# Editing a minibinder against rRNA adenine N(6)-methyltransferase

The target was an rRNA adenine N(6)-methyltransferase, or possibly one domain of it: MCFMVQREVADRLTAECGTRKYGRLTVNVAMTMQVEAVFDVPPTAFSPPPEVQSSMIYMQPKQLEEPDTVTAFAFSELVRLAFGNRRKTLKNSLAGLIDETNFLETGIDANLRAQNLSPENYMRLAHNSVLHNPRAREIFSNIR

The starting design was a minibinder of 71 residues: DEEEASESAEEFEERLIKILQPMLRVRFLEAKLKKAEAAGDPGAAEEISVLEAMFSRYYSKFIRLLEDYPQ

The two are predicted to dock like this:
């Protein structure tokens, strides 16, 4: 499905990992939808012209093969905590839920910051945390 | 039309995320039920149909919000 949005919104939906526009929205959308920027549209292409630049985006729902909903709650919480302070490392921002064992088993560098971790790796970290931390699994099971 | 002239970009993103999170949960639950259906659970198909309808409603709401913001 293709449709028009403000360019700033399109940039945040489609941002690449490690770039300035990559954020919490980027990570959250990536797990349920495939999103691509198709082209930019100048304001003069509309009547009346909008005040900001627009982009055409393509969006398609994705299927998932993840085995349990506790991981979905863990993913949402880890992403929220990581982006709650972009200046912290993941080690510091996720302290209390993710420890050295989780980083080691996933191969994820604990010194990365929120914008440096891909959506797929957030999911891998979430899945690992549920498997190997009974307290985290208990907490995430009660979120609903 | 309900333009969000005073809404910050951060507030708009939060509204979008509040739709995306239950969409993800529905997809995970659906994936679990599809495994149960493949293993022969006869009740799973009706539950999967309900979850697909829920996902479609969330998806439609997400798209509408994107199209209506900004001017």
């Amino acid at each position: 499905m293709c449709f028009m949005v403000q360019r700033e919104v399109a940039d945040r939906l489609t941002a690449e990992c490690g770039t300035r526009k990559y954020g919490r929205l980027t990570v959250n959308v990536a797990m349920t939808m495939q999103v691509e920027a198709v082209f930019d549209v100048p304001p003069t292409a509309f009547s009346p012209p909008p005040e900001v630049q627009s982009s055409m985006i393509y969006m398609q729902p994705k299927q998932l093969e993840e085995p349990d909903t506790v991981t979905a709650f863990a993913f949402s919480e880890l992403v929220r905590l990581a982006f709650g302070n972009r200046r912290k490392t993941l080690k510091n921002s996720l302290a209390g839920l993710i420890d050295e064992t989780n980083f080691l088993e996933t191969g994820i560098d604990a010194n990365l910051r929120a914008q440096n971790l891909s959506p797929e790796n957030y999911m891998r970290l979430a899945h690992n945390s549920v498997l190997h931390n009974p307290r985290a699994r208990e907490i995430f099971s009660n979120i609903r | 039309d309900e333009e969000e002239a005073s809404e910050s970009a951060e507030e708009f993103e939060e509204r979008l995320i509040k739709i995306l999170q239950p969409m993800l949960r529905v997809r995970f639950l659906e994936a679990k039920l599809k495994k149960a259906e493949a293993a022969g659970d006869p009740g799973a198909a009706e539950e999967i149909s309900v979850l697909e309808a829920m996902f479609s409603r969330y998806y439609s709401k997400f798209i509408r919000l994107l199209e209506d913001y900004p001017q």

Let's begin with the site. The binder's first helix ran from the target's Val9 and Arg12, past Leu25 and Thr32, to the loop around Leu64. Its second helix covered the target strands bearing Phe3, Met33 and Met59.

All structures and binding effects here were model predictions, so experiments might tell a different story. Each trial was built on, and compared with, the best design so far, which I'll call the parent sequence.

## The first helix and its neighbours

The first trial was F28W. The binder's Phe28 lay against a broad patch of the target that included Leu64, Asp68, Thr69, Ala72 and Met123. Predicted affinity decreased sharply. Tryptophan made a hydrogen bond to the target's Thr69 but left the rest of the patch, suggesting that the larger ring did not fit.

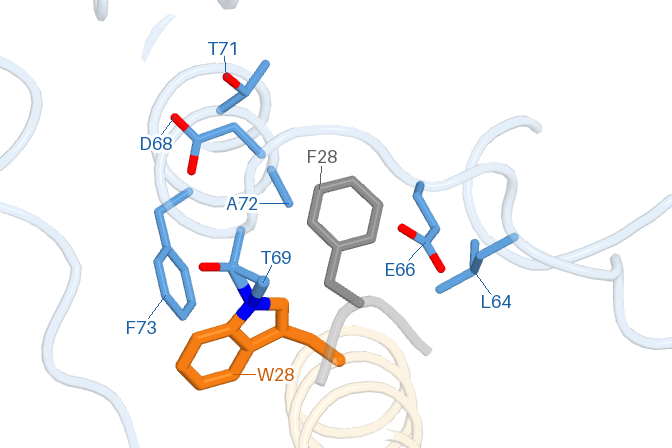
F28W is shown by the target's Leu64, Thr69 and Ala72, with the old side chain gray, the new one orange and target residues blue. The close-ups each come from a single predicted structure, whose polar contacts are dashed; only those that persist from model to model count as bonds in the text.

Next came I17A, at an isoleucine that rested on the target's Arg24, Leu25 and Asn28. Predicted binding was greatly reduced, and the binder could not be placed reliably. Alanine probably offered too little nonpolar surface to cover that helix.

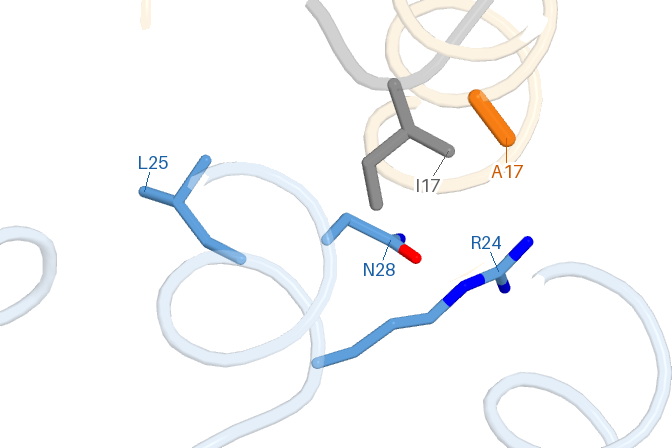
I17A appears with the target's Arg24, Leu25 and Asn28.

L16I changed a leucine that touched the target's Leu25. Predicted affinity fell steeply. Isoleucine kept that contact, but the binder's Phe12 came off the target's Val9, and its Ile17 off the target's Leu25. Branching nearer the backbone may have disturbed the neighbours' packing.

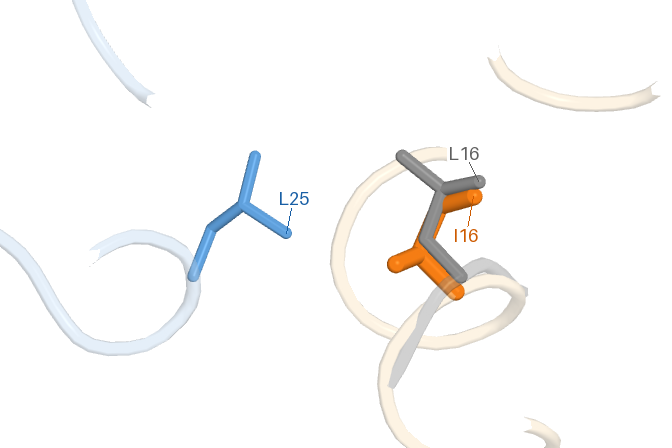
L16I is drawn beside the target's Leu25.

M23V/Y59T edited both helices. Both old residues met the target's Met33, and the tyrosine also reached its Met59 and Pro61. The result was a large decrease in predicted affinity. Valine shifted to the target's Thr32, while threonine retained only Met33. The shorter side chains likely left this hydrophobic patch poorly covered, though I can't divide the effect between them.

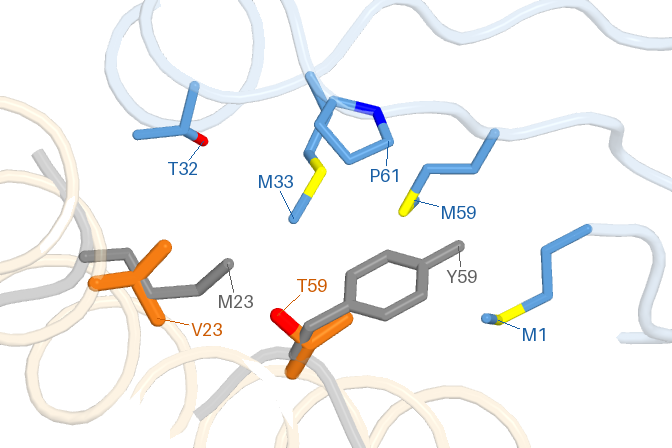
M23V/Y59T is shown around the target's Thr32, Met33, Met59 and Pro61.

## Along the target's Lys62 to Asp68 loop

In R27E/E30F, the old arginine donated a hydrogen bond to the target's Lys62 backbone and leaned on Leu64, while the old glutamate only grazed Gln63. Predicted binding was much reduced. The new glutamate touched the target's Thr32 and Leu64, and phenylalanine found no lasting partner. Glutamate cannot donate that hydrogen bond, which was a plausible cost, although the edits were not separated.

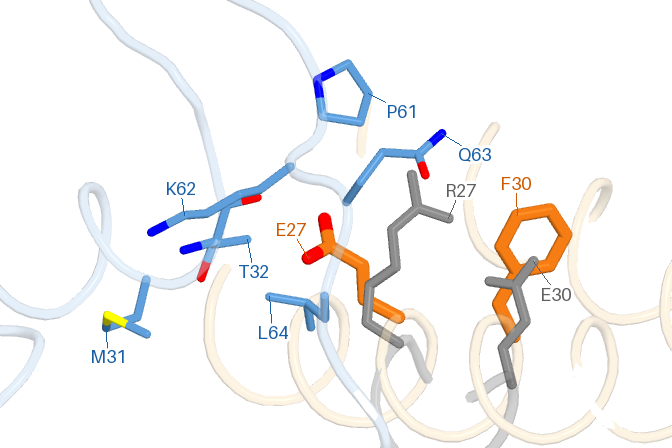
R27E/E30F appears near the target's Lys62, Gln63 and Leu64.

F28A returned to the phenylalanine lying among the target's Leu64, Asp68, Thr69 and Ala72. Predicted affinity increased, and this became the parent sequence. Alanine touched just the target's Asp68 and Thr69, while the binder's distant Gln71 gained a hydrogen bond to the target's Ser54. Taken with the tryptophan result, this suggested a crowded spot where a ring's many contacts were not worth its bulk.

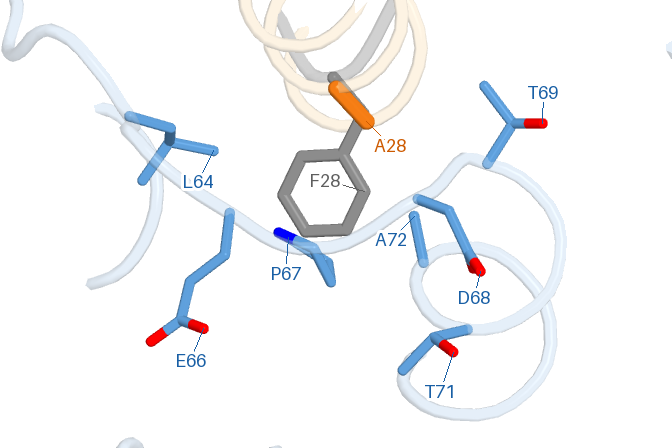
F28A is drawn with the target's Leu64, Asp68, Thr69 and Ala72.

## The central helix, the strands and the adjoining loop

I17V/L66I altered the isoleucine on the target's Arg24, Leu25 and Asn28, and a leucine on its Leu13 and Met59. Predicted binding was essentially unchanged, so neither edit was kept. Valine still reached the target's Arg24 and Asn28, and the new isoleucine moved to Val5 and Val9. Valine seemed to preserve packing that alanine could not.

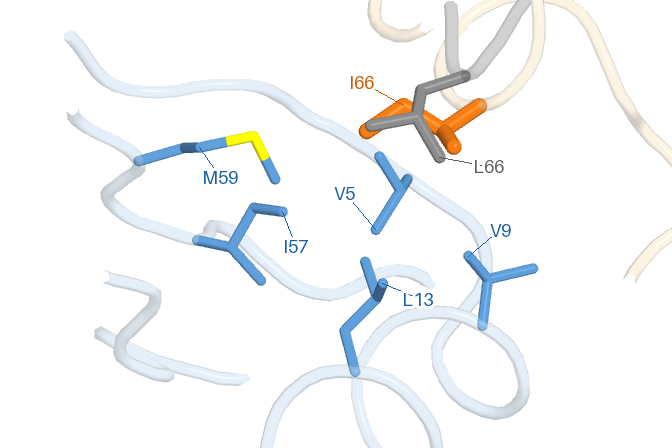
L66I is shown among the target's Val5, Val9, Leu13 and Met59.

R27D replaced only the arginine that engaged the target's Lys62 backbone and Leu64. Predicted affinity decreased greatly, and no dependable binding arrangement emerged. Both acidic replacements had now fared poorly, consistent with this loop preferring a long, positively charged hydrogen bond donor.

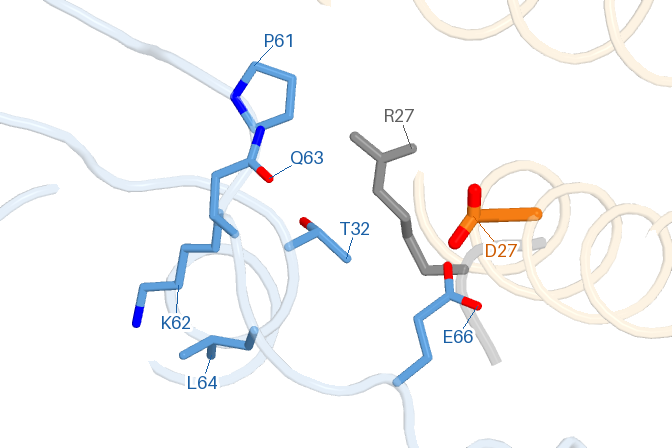
R27D appears beside the target's Lys62, Leu64 and Glu66.

F55L/F62V exchanged two rings, the first on the target's Thr32 and Pro61, the second on its Met33 and Met59. Predicted binding was strongly reduced. Leucine made no consistent contact. Valine still touched both methionines, but the binder's Tyr59 lost the target's Met59. The broad rings probably filled this surface better than the smaller pair.

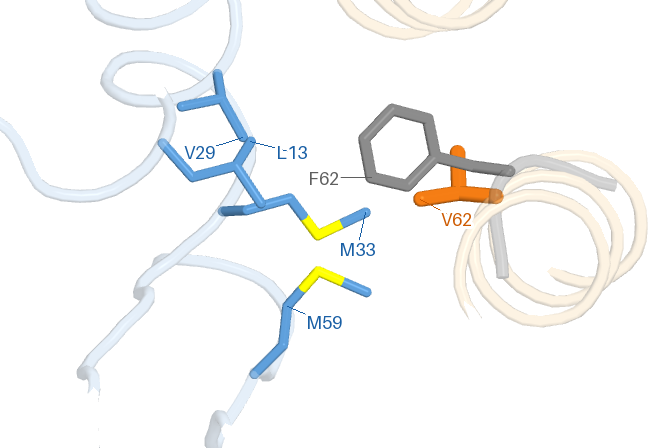
F62V is drawn against the target's Val29, Met33 and Met59.

## The rims and the strand face

R25A trimmed an arginine that only brushed the target's Thr69, Ala72 and Phe73. Predicted affinity stayed about level, and the parent sequence stood. Alanine had just a glancing contact with the target's Thr69, so the arginine had apparently contributed little.

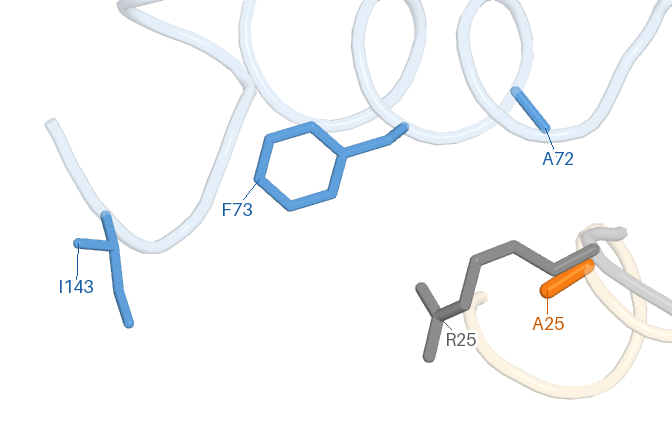
R25A is shown near the target's Ala72 and Phe73.

F12V/E67V changed a phenylalanine on the target's Val9 and a glutamate on its Phe3. This left predicted binding roughly unchanged, and the pair was not carried forward. The binder's Val12 had no steady partner, while its Val67 still met the target's Phe3. Neither original side chain seemed essential.

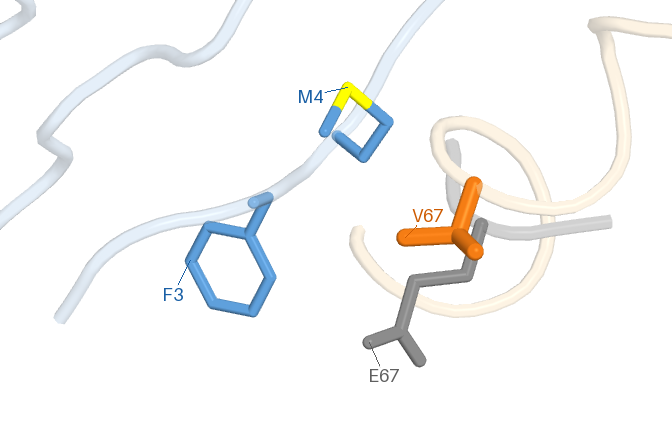
E67V appears with the target's Phe3 and Met4.

F62V/E67D combined edits to the ring on the target's Met33 and Met59 and the glutamate on its Phe3. Predicted affinity decreased. Valine held only the target's Met59, and aspartate lost contact. Because binder position 67 had tolerated a change, I'd suspect the missing ring, though F62V was never tested alone.

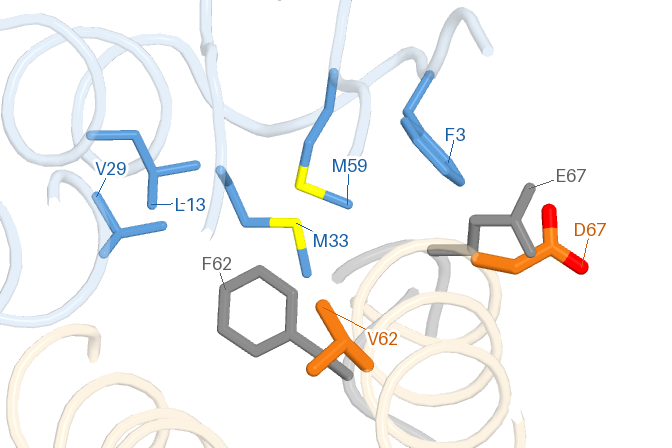
F62V/E67D is drawn with the target's Phe3, Met33 and Met59.

## The helices around the target's Arg12 and Ala72

E13R reversed the charge of a glutamate that formed a salt bridge with the target's Arg12 and touched Leu25. Predicted binding was severely reduced, and the binder's placement became uncertain. Repulsion between the new arginine and the target's Arg12, perhaps also Arg24, was a likely cause.

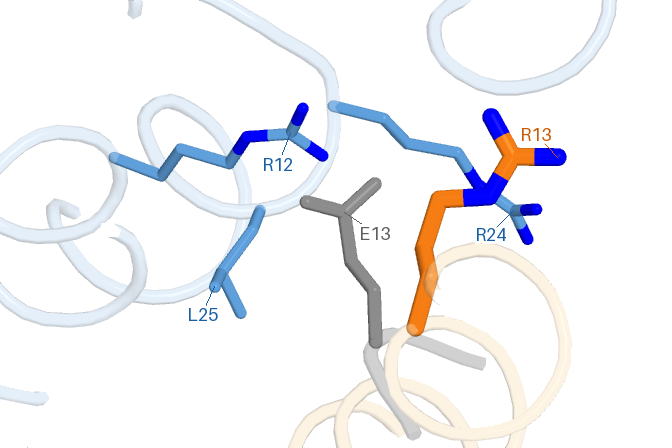
E13R, laid onto the parent sequence's pose, is shown with the target's Arg12, Arg24 and Leu25.

L24F enlarged a leucine seated among the target's Met31, Thr32, Ala72 and Phe75. Predicted affinity went down. Phenylalanine kept all those partners and added the target's Leu64 and Met123, although the binder's Gln71 lost its bond to the target's Ser54. The local contacts didn't explain the decrease, but the ring may have crowded the pocket.

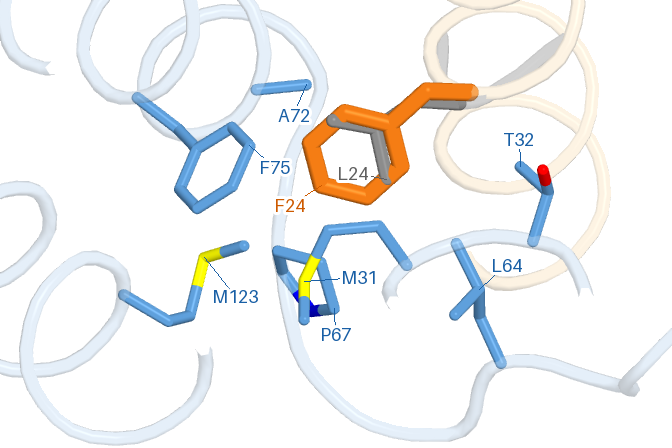
L24F appears amid the target's Met31, Thr32, Phe75 and Met123.

A9M/R25Q changed an alanine with no regular target contact and the arginine that skimmed the target's Thr69, Ala72 and Phe73. Predicted binding was improved, and both edits joined F28A in the parent sequence. Methionine lay across the target's Glu8, Val9 and Arg12, while glutamine touched Thr69 and formed a hydrogen bond to its backbone. The added nonpolar packing, the new bond or both could have been responsible.

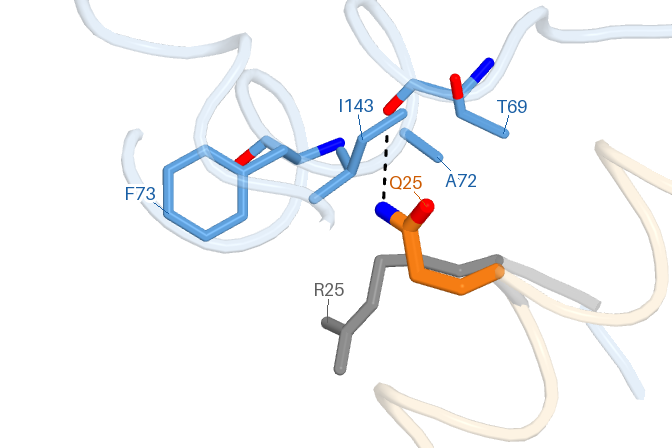
R25Q is drawn by the target's Thr69, Ala72 and Phe73.

## The methionine patch and the two ends of the site

M23T/F62M replaced a methionine on the target's Met33 and the ring on its Val29, Met33 and Met59. Predicted binding was reduced. Threonine moved to the target's Thr32, and the new methionine kept Met33 and Met59 but missed Val29. Farther away, the binder's Lys34 lost its hydrogen bond to the target's Gln63. Thinner hydrophobic coverage again seemed likely, from either edit or both.

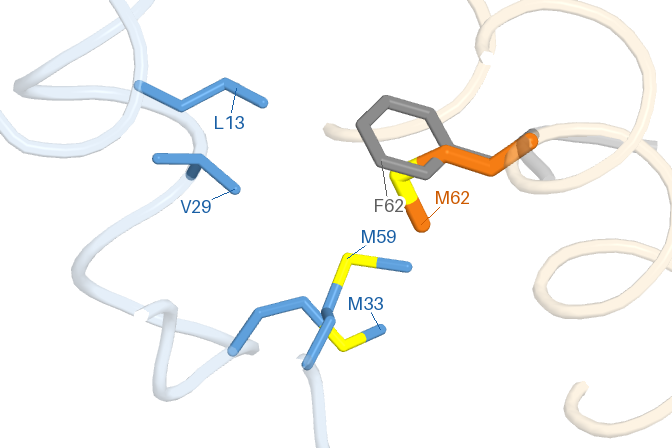
F62M is shown facing the target's Val29, Met33 and Met59.

In M9Y/L66V, the old methionine spanned the target's Glu8, Val9 and Arg12, and the leucine touched its Phe3 and Leu13. Predicted affinity hardly moved, so the parent sequence stayed. Tyrosine met only the target's Arg12, and valine met Val5. The binder's Glu13 also lost its salt bridge, hinting that E13R had suffered more from the added positive charge than from the missing bridge.

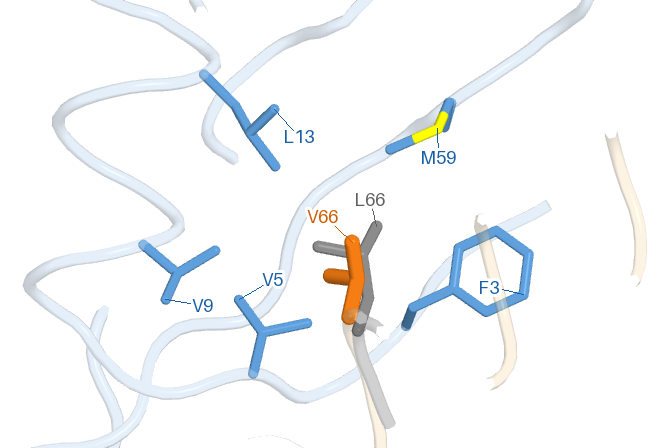
L66V appears with the target's Phe3, Val5 and Leu13.

Y69H edited a tyrosine in the binder's tail that rested on the target's Gln6 and Val9. Predicted binding was about unchanged, and the edit was not retained. Histidine made a hydrogen bond to the target's Gln6, which perhaps offset the lost packing.

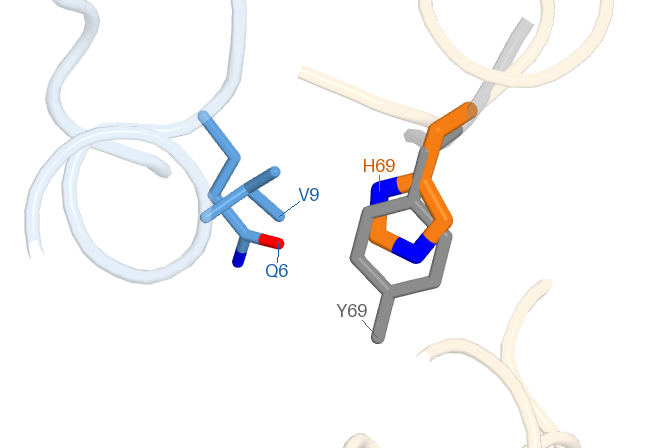
Y69H is drawn beside the target's Gln6 and Val9.

M9D/Q25L changed the methionine on the target's Glu8, Val9 and Arg12 and the glutamine bonded to its Thr69 backbone. Predicted affinity decreased. Aspartate found no stable contact, and leucine touched the target's Thr69 and Phe73 without the hydrogen bond. Losing the methionine's packing or the glutamine's bond could each have mattered, as could placing an acid near the target's Glu8.

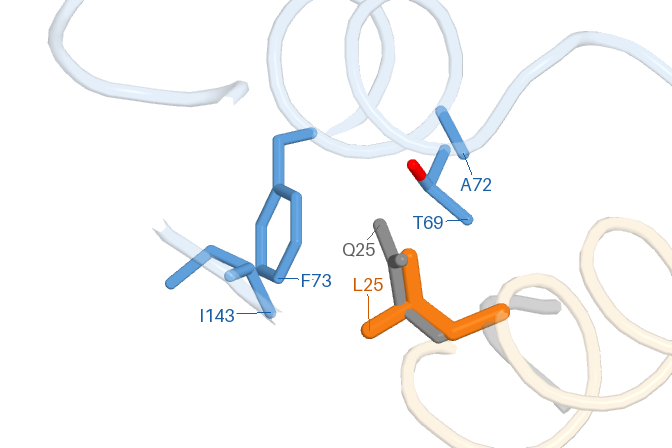
Q25L is shown near the target's Thr69 and Phe73.

## The whole interface

The best design carried A9M/R25Q/F28A, and its predicted binding was greatly improved over the start, with a confidently modelled interface.

Its sequence was: DEEEASESMEEFEERLIKILQPMLQVRALEAKLKKAEAAGDPGAAEEISVLEAMFSRYYSKFIRLLEDYPQ

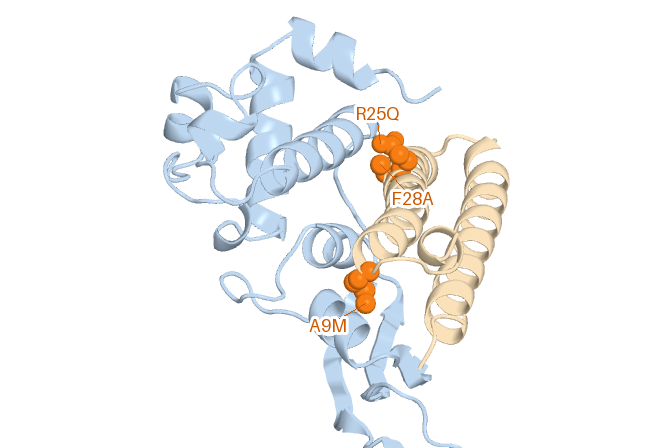
The final complex is shown with the target pale blue, the binder pale orange and the side chains changed by A9M/R25Q/F28A as orange spheres.

So what did this target want from a binder? The predictions favored a hydrophobic core of well-fitted shapes: binder Leu16 and Ile17 against the target's Leu25 helix, and binder Leu24 in the pocket by the target's Phe75. They also favored binder Met23, Phe55, Tyr59 and Phe62 over the target's Met33, Met59 and Pro61, although that evidence came from paired edits.

Along the target's loop, they favored arginine at binder position 27 and a small side chain at 28, the only gain traced to a single edit. At the rims, they favored the binder's nonpolar Met9 together with its hydrogen-bonding Gln25. Binder positions 12, 66, 67 and 69 appeared more forgiving.

On the binder, the predictions argued against a positive charge at 13, an acid at 27, isoleucine at 16, alanine at 17, aromatic rings at 24 and 28, and smaller side chains over the target's methionine patch.